# Mutating a nanobody against a CENP-V/GFA domain-containing protein

Target, a CENP-V/GFA domain-containing protein from leotiomyceta: MEGTCLCGAVTVTINDSELFSRPRGHLCHCLNCRKTASSAFGSNLAIESEKVTIKGAENMNVYADYDTTSGKCVRRHFCKTCGNPIQSIAEAYPGKTILKMGIFEKVMTPEWESFVKDRHPWISGLEGAVQFKAESGGEKV

Starting nanobody, numbered sequentially along the chain: QVQLQESGGGLVQAGGSLRLSCAASGSPFSNYFMTWYRQAPGKQREWVATMYPFGSTSYASSVEGRFTLSRDNAKNTVYLQMNSLKPEDTAVYYCNLERRRENYWGQGTQVTVSS

Here is the predicted structure of the unmutated complex.
Amino acid sequence: MEGTCLCGAVTVTINDSELFSRPRGHLCHCLNCRKTASSAFGSNLAIESEKVTIKGAENMNVYADYDTTSGKCVRRHFCKTCGNPIQSIAEAYPGKTILKMGIFEKVMTPEWESFVKDRHPWISGLEGAVQFKAESGGEKV
Amino acid sequence: QVQLQESGGGLVQAGGSLRLSCAASGSPFSNYFMTWYRQAPGKQREWVATMYPFGSTSYASSVEGRFTLSRDNAKNTVYLQMNSLKPEDTAVYYCNLERRRENYWGQGTQVTVSS
């Protein structure tokens, strides 16, 4: 599956034969994900970095974000020309990348939602998805 | 249909250890959030620990540092290693597998910690 930033300078390819059979896609309602996505929530895919190929990586800038719930750095990558968010790489999740799904034409149905305590009250929970109060894999609601 | 079988519960003295197992059939457990819950008599069910489909783990503050999740993919089994057990850990422990539109529970295994 392939996605491009708004200006086309950065191309992301996901190389995973199990992409749609394993739970990877999720929504995150925390404020930092809202800011990153410039949206009411973030749309994310958690995946092994080795399964992701980026063409035009030299056209990305990185923001080292230390203002995180874990206190650990999250490196937020975005296209330096069009500003499109591409991925986040967190010290808390070595070997993984969090792809920002807005660059893909098709997005699988999200499997879970995180930080639902921060979900805007006018947004209903996605029917059938696993609901985590805060971090993914933590306490469920 | 996914089926879950817990095992490894029993009676142990305070400070002791037990290892609980949750064996899954019908689907790989790695397709699910695997969660241990516990329930003491007269209390609400309490979240204990969760293993993320890709192997990351999280723990309730009451057990962090004492309990450890691990898995054996070949046996389709998740383990909860419980060390430094306290009387307040006494409960029925339940294994849960959940993903979008799927939610499966085991029947539970009793853990009793004597003082």

All structures and changes in binding described here were computed, not measured.

## 1. S58→H

S58→H lowered predicted affinity. The CDR2 serine had hydrogen-bonded to the backbone of target G137. The mutant could not be placed reliably on the target, so the cause remained uncertain, and the starting design stayed the incumbent.

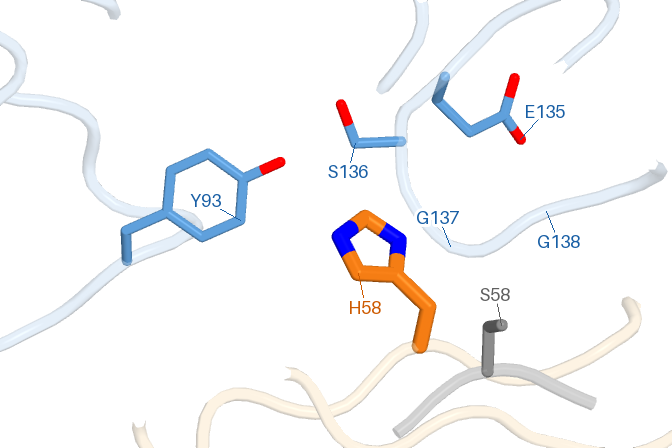
S58→H near target E135, S136 and G137, with the old side chain gray, the new one orange and target residues blue. Dashes in these pictures mark polar contacts in a single prediction; some don't hold up in repeat predictions, and the text doesn't count them.

## 2. T50→G

Carrying T50→G, the binder improved in predicted binding and became the incumbent. The CDR2 threonine had rested against target G137 and hydrogen-bonded to its backbone, whereas glycine only grazed it. Binder Y52 now reached target Y93, and binder S58 switched its hydrogen bond from target G137 to E135. Removing the side chain may have let CDR2 settle more comfortably.

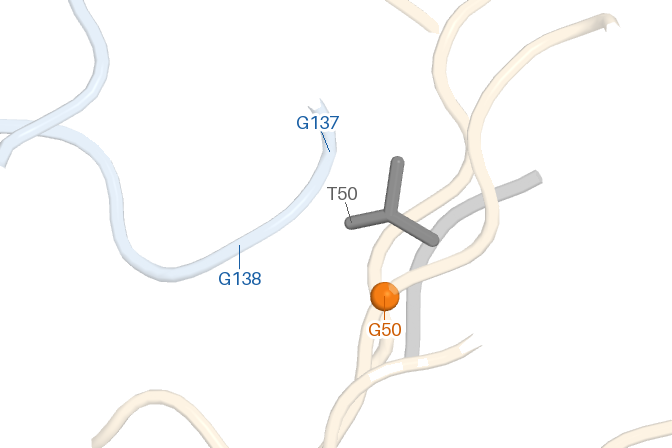
T50→G beside target G137 and G138.

## 3. F33→I + E98→I + R101→Q

For F33→I + E98→I + R101→Q, the prediction was far weaker binding. The mutant gave up an aromatic ring lying against target W112 and F132, a salt bridge to target K140 and an arginine beside target G128. Its placement was unreliable, and no single mutation could be blamed.

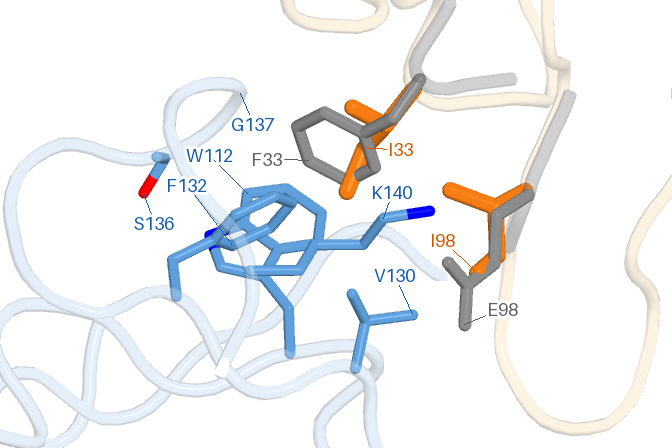
F33→I and E98→I near target W112, F132 and K140.

## 4. Y52→H

Y52→H registered a large predicted gain and was carried forward. Tyrosine had contacted target Y93 and S136; histidine kept S136 and met W112 instead of Y93. Binder S58 returned from target E135 to the G137 backbone. The smaller ring probably fitted better beside the tryptophan.

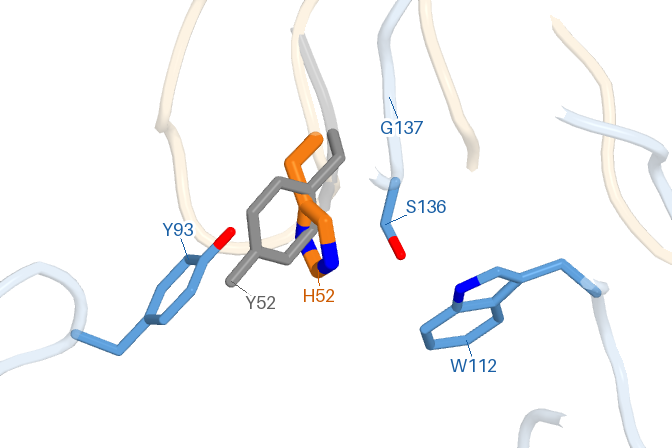
Y52→H among target Y93, W112 and S136.

## 5. F33→L

F33→L sharply lowered predicted affinity. In CDR1, phenylalanine had spanned target W112, F132, S136 and G137. Leucine kept the aromatic partners and added V130, but lost S136 and G137, suggesting that a branched side chain could not cover the same surface as a flat ring.

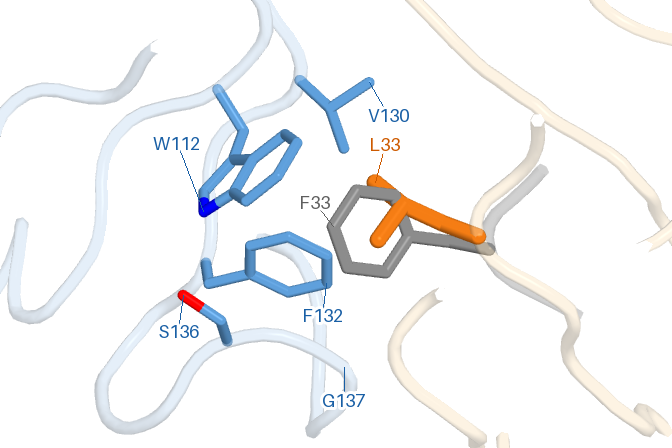
F33→L near target W112, V130 and F132.

## 6. F54→Y

With F54→Y, predicted binding was essentially unchanged, and the incumbent stood. Tyrosine preserved this CDR2 position's contacts with target A46 and K96, reached Y93 and hydrogen-bonded to the A46 backbone. The new bond may only have repaid the cost of taking a hydroxyl out of water.

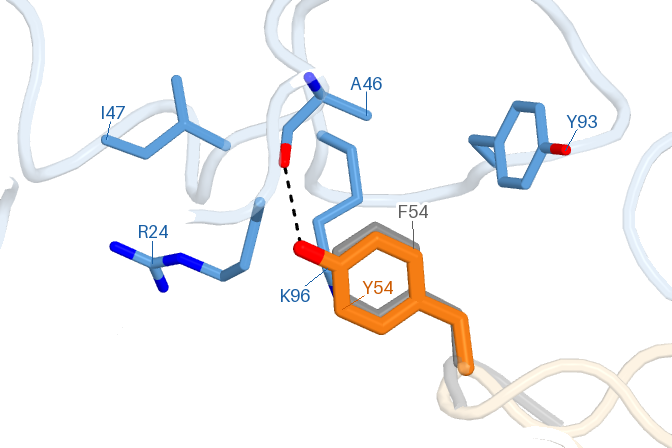
F54→Y beside target A46, Y93 and K96.

## 7. F33→M

The computed call on F33→M was far worse. Methionine retained target W112, F132 and G137 but lost S136, and new CDR3 contacts with target P23 and E111 did not compensate. As with leucine, hydrophobicity seemed insufficient without the ring.

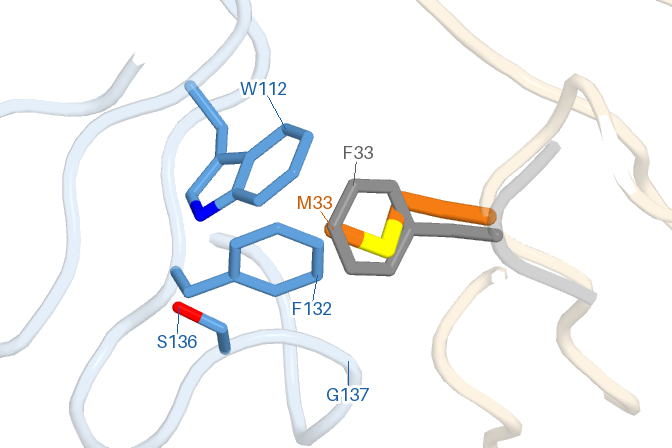
F33→M near target W112, F132 and G137.

## 8. F54→R

F54→R returned a large predicted loss. Arginine stayed against target K96 but left A46, and binder S58 lost its hydrogen bond to target G137. Replacing a ring with a positive charge beside a lysine was plausibly unfavorable.

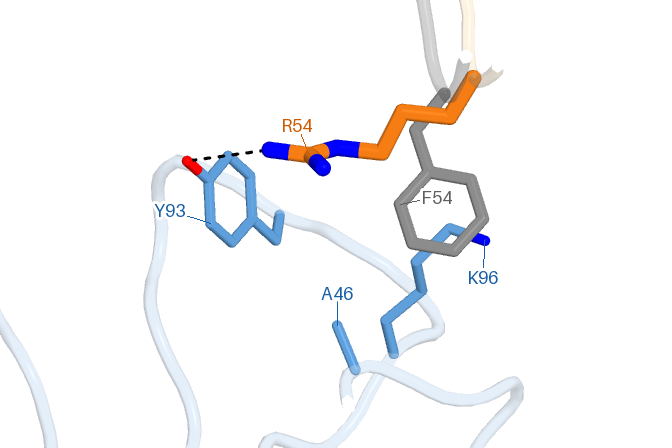
F54→R near target A46 and K96.

## 9. T35→V + F54→W + E98→T

T35→V + F54→W + E98→T greatly reduced predicted affinity. Tryptophan kept the contacts with target A46 and K96. Target K140, however, lost both its hydrogen bond from binder T35 and its salt bridge with binder E98. Depriving the lysine of these partners was a likely cost, though the mutations were not separated.

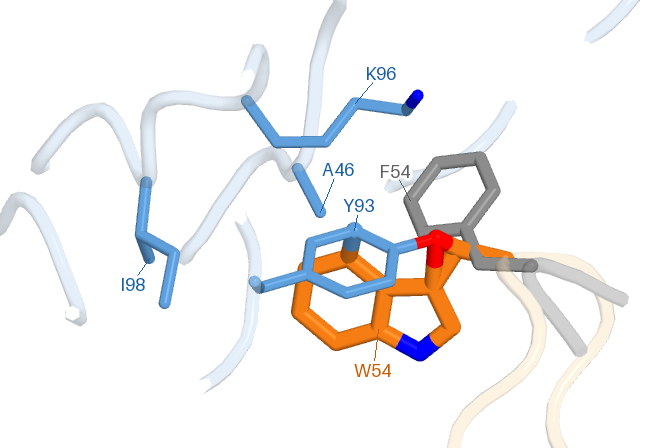
F54→W beside target A46, Y93 and K96.

## 10. F33→N + H52→Q + R101→L

Carrying F33→N + H52→Q + R101→L, the binder was severely impaired in predicted binding. Asparagine lost target S136 and G137, and glutamine lost target W112. Leucine preserved the main-chain hydrogen bond to target G128, so suspicion fell on the removal of the two rings, without proof against either.

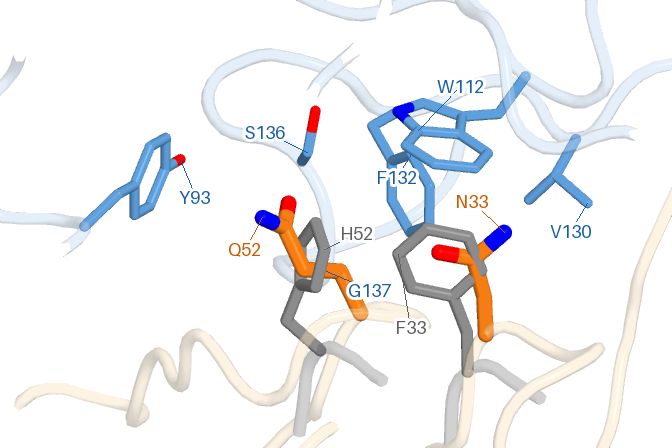
F33→N and H52→Q near target W112, F132 and S136.

## 11. G50→T + H52→A + S58→D

For G50→T + H52→A + S58→D, the prediction was much weaker binding. Threonine again pressed on target G137, alanine gave up target W112 and S136, and aspartate traded the G137 hydrogen bond for a place near the like-charged target E135. Crowding, lost packing and repulsion could each have contributed.

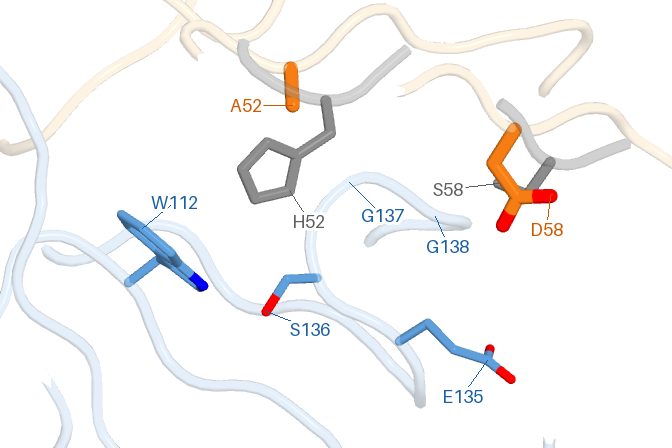
S58→D and H52→A near target W112, E135 and S136.

## 12. R99→D

R99→D was judged a predicted loss. The CDR3 arginine had only brushed target E111 and V130, and aspartate brushed V130 alone. Nearby, binder R100 left target T109 and binder R101 lost its main-chain bond to target G128. A negative charge near E111 may have displaced the loop.

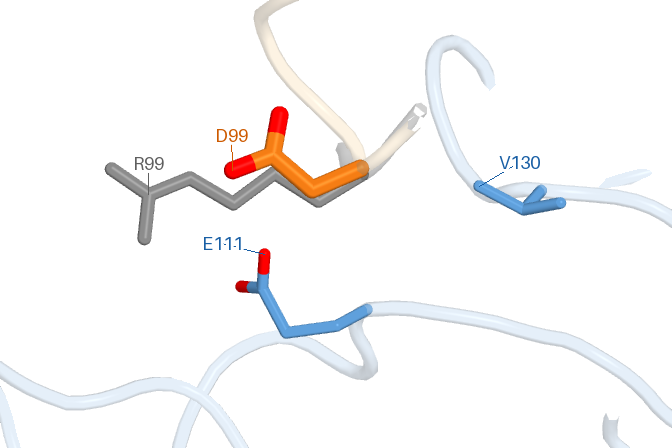
R99→D near target E111 and V130.

## 13. F54→Y + S56→M + S58→K

F54→Y + S56→M + S58→K raised predicted affinity, and the mutant became the incumbent. Tyrosine again bonded to the target A46 backbone, and methionine lay against target Y93, which serine had scarcely reached. Lysine exchanged the hydrogen bond to target G137 for contact with G138 and the oppositely charged E135. Since F54→Y alone had been neutral, the gain probably required one or both of the other mutations.

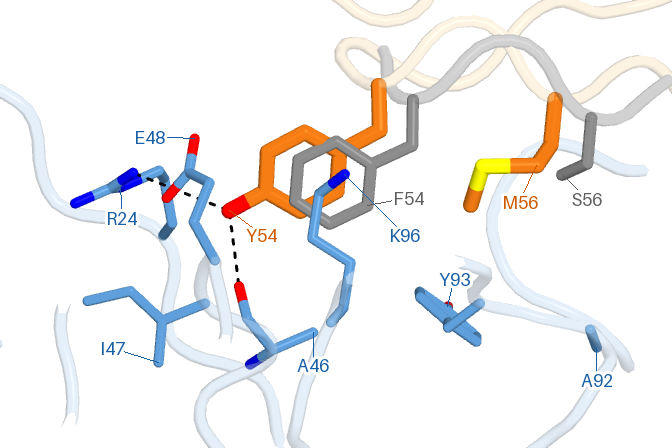
F54→Y and S56→M near target A46, Y93 and K96.

## 14. G50→L

With G50→L, the binder was strongly impaired in predicted binding. Leucine made fuller contact with target G137, but binder W47 lost target G138 and E139, and binder T35 lost target K140. Despite new CDR2 hydrogen bonds to target S136 and R24, the added bulk appeared to push this target loop away.

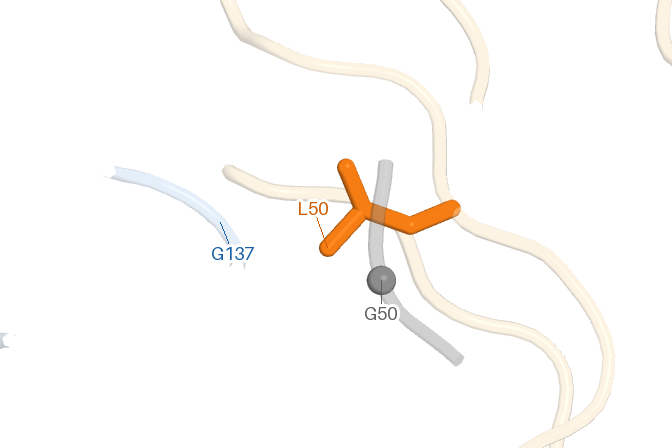
G50→L against target G137.

## 15. R101→K

The computed call on R101→K was no real difference, and arginine was retained. Lysine kept the contact and hydrogen bond with target G128. That bond joined the two main chains, which probably explained the tolerance.

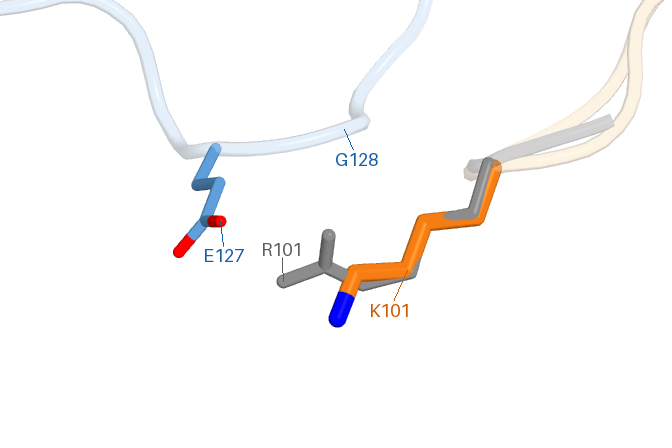
R101→K beside target E127 and G128.

## 16. Y54→A

Y54→A came out as a predicted loss. Alanine gave up the hydrogen bond and the packing against target A46 and Y93, keeping only a faint contact with K96. With phenylalanine and tyrosine earlier proving equivalent, the missing ring probably mattered more than the hydroxyl.

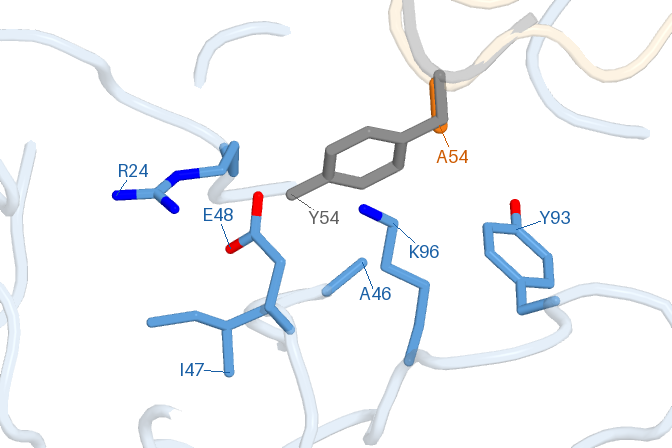
Y54→A near target A46, Y93 and K96.

## 17. N31→L + T35→V + G50→K

N31→L + T35→V + G50→K lowered predicted affinity by a wide margin. In CDR1, leucine reduced a hydrogen bond with target R22 to simple contact, and valine lost target K140. Lysine bonded to the target G137 backbone, but binder W47 again lost target G138 and E139. This resembled the crowding inferred for G50→L, although no mutation was isolated.

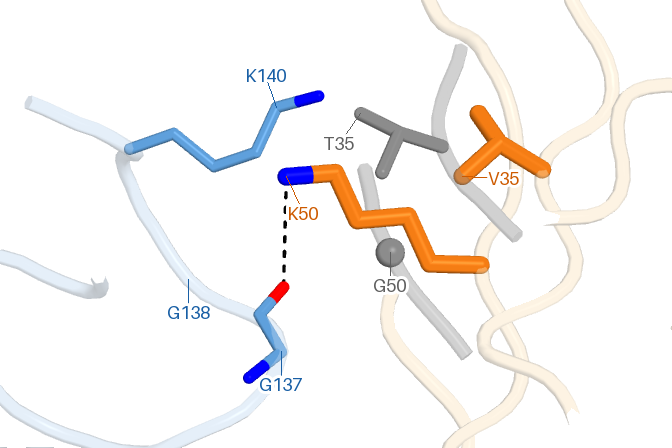
G50→K and T35→V near target G137, G138 and K140.

## The final design and the target's preferences

The best design was mutant 13, which carried T50→G + Y52→H + F54→Y + S56→M + S58→K. It was predicted to bind far better than the start, through a confidently modelled interface.

Final sequence: QVQLQESGGGLVQAGGSLRLSCAASGSPFSNYFMTWYRQAPGKQREWVAGMHPYGMTKYASSVEGRFTLSRDNAKNTVYLQMNSLKPEDTAVYYCNLERRRENYWGQGTQVTVSS

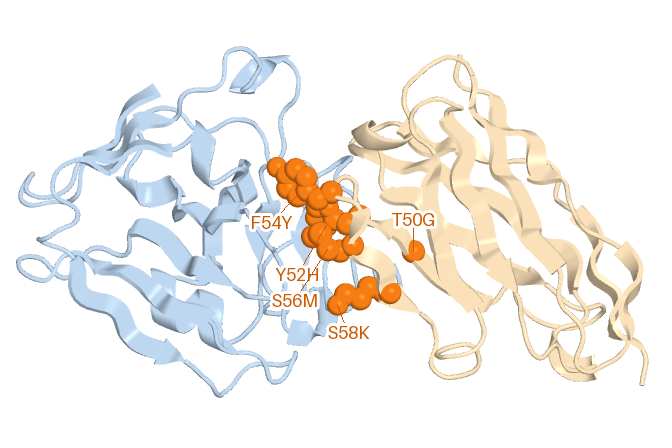
The final complex, with the target pale blue, the binder pale orange and side chains that differ from the start as orange spheres.

The predictions favored rings at three binder positions: phenylalanine at 33 against target W112 and F132, histidine at 52 beside W112 and S136, and phenylalanine or tyrosine at 54 against A46 and K96. They favored glycine at 50, apparently leaving room for the target loop around G137 to lie against framework W47. Methionine at 56 and lysine at 58 suited target Y93 and E135, although they were tried only in combination.

The best model also gave target K140 polar partners in binder T35, N96 and E98, paired binder N31 with target R22, and set binder R100 against target T109, E111 and E127. Binder position 101 worked through its main chain and accepted arginine or lysine. The predictions argued against aliphatic replacements at 33, bulk at 50, arginine or alanine at 54, histidine at 58 and aspartate at 99. Less certainly, they disfavored aspartate at 58 and the removal of the binder's polar contacts with target K140.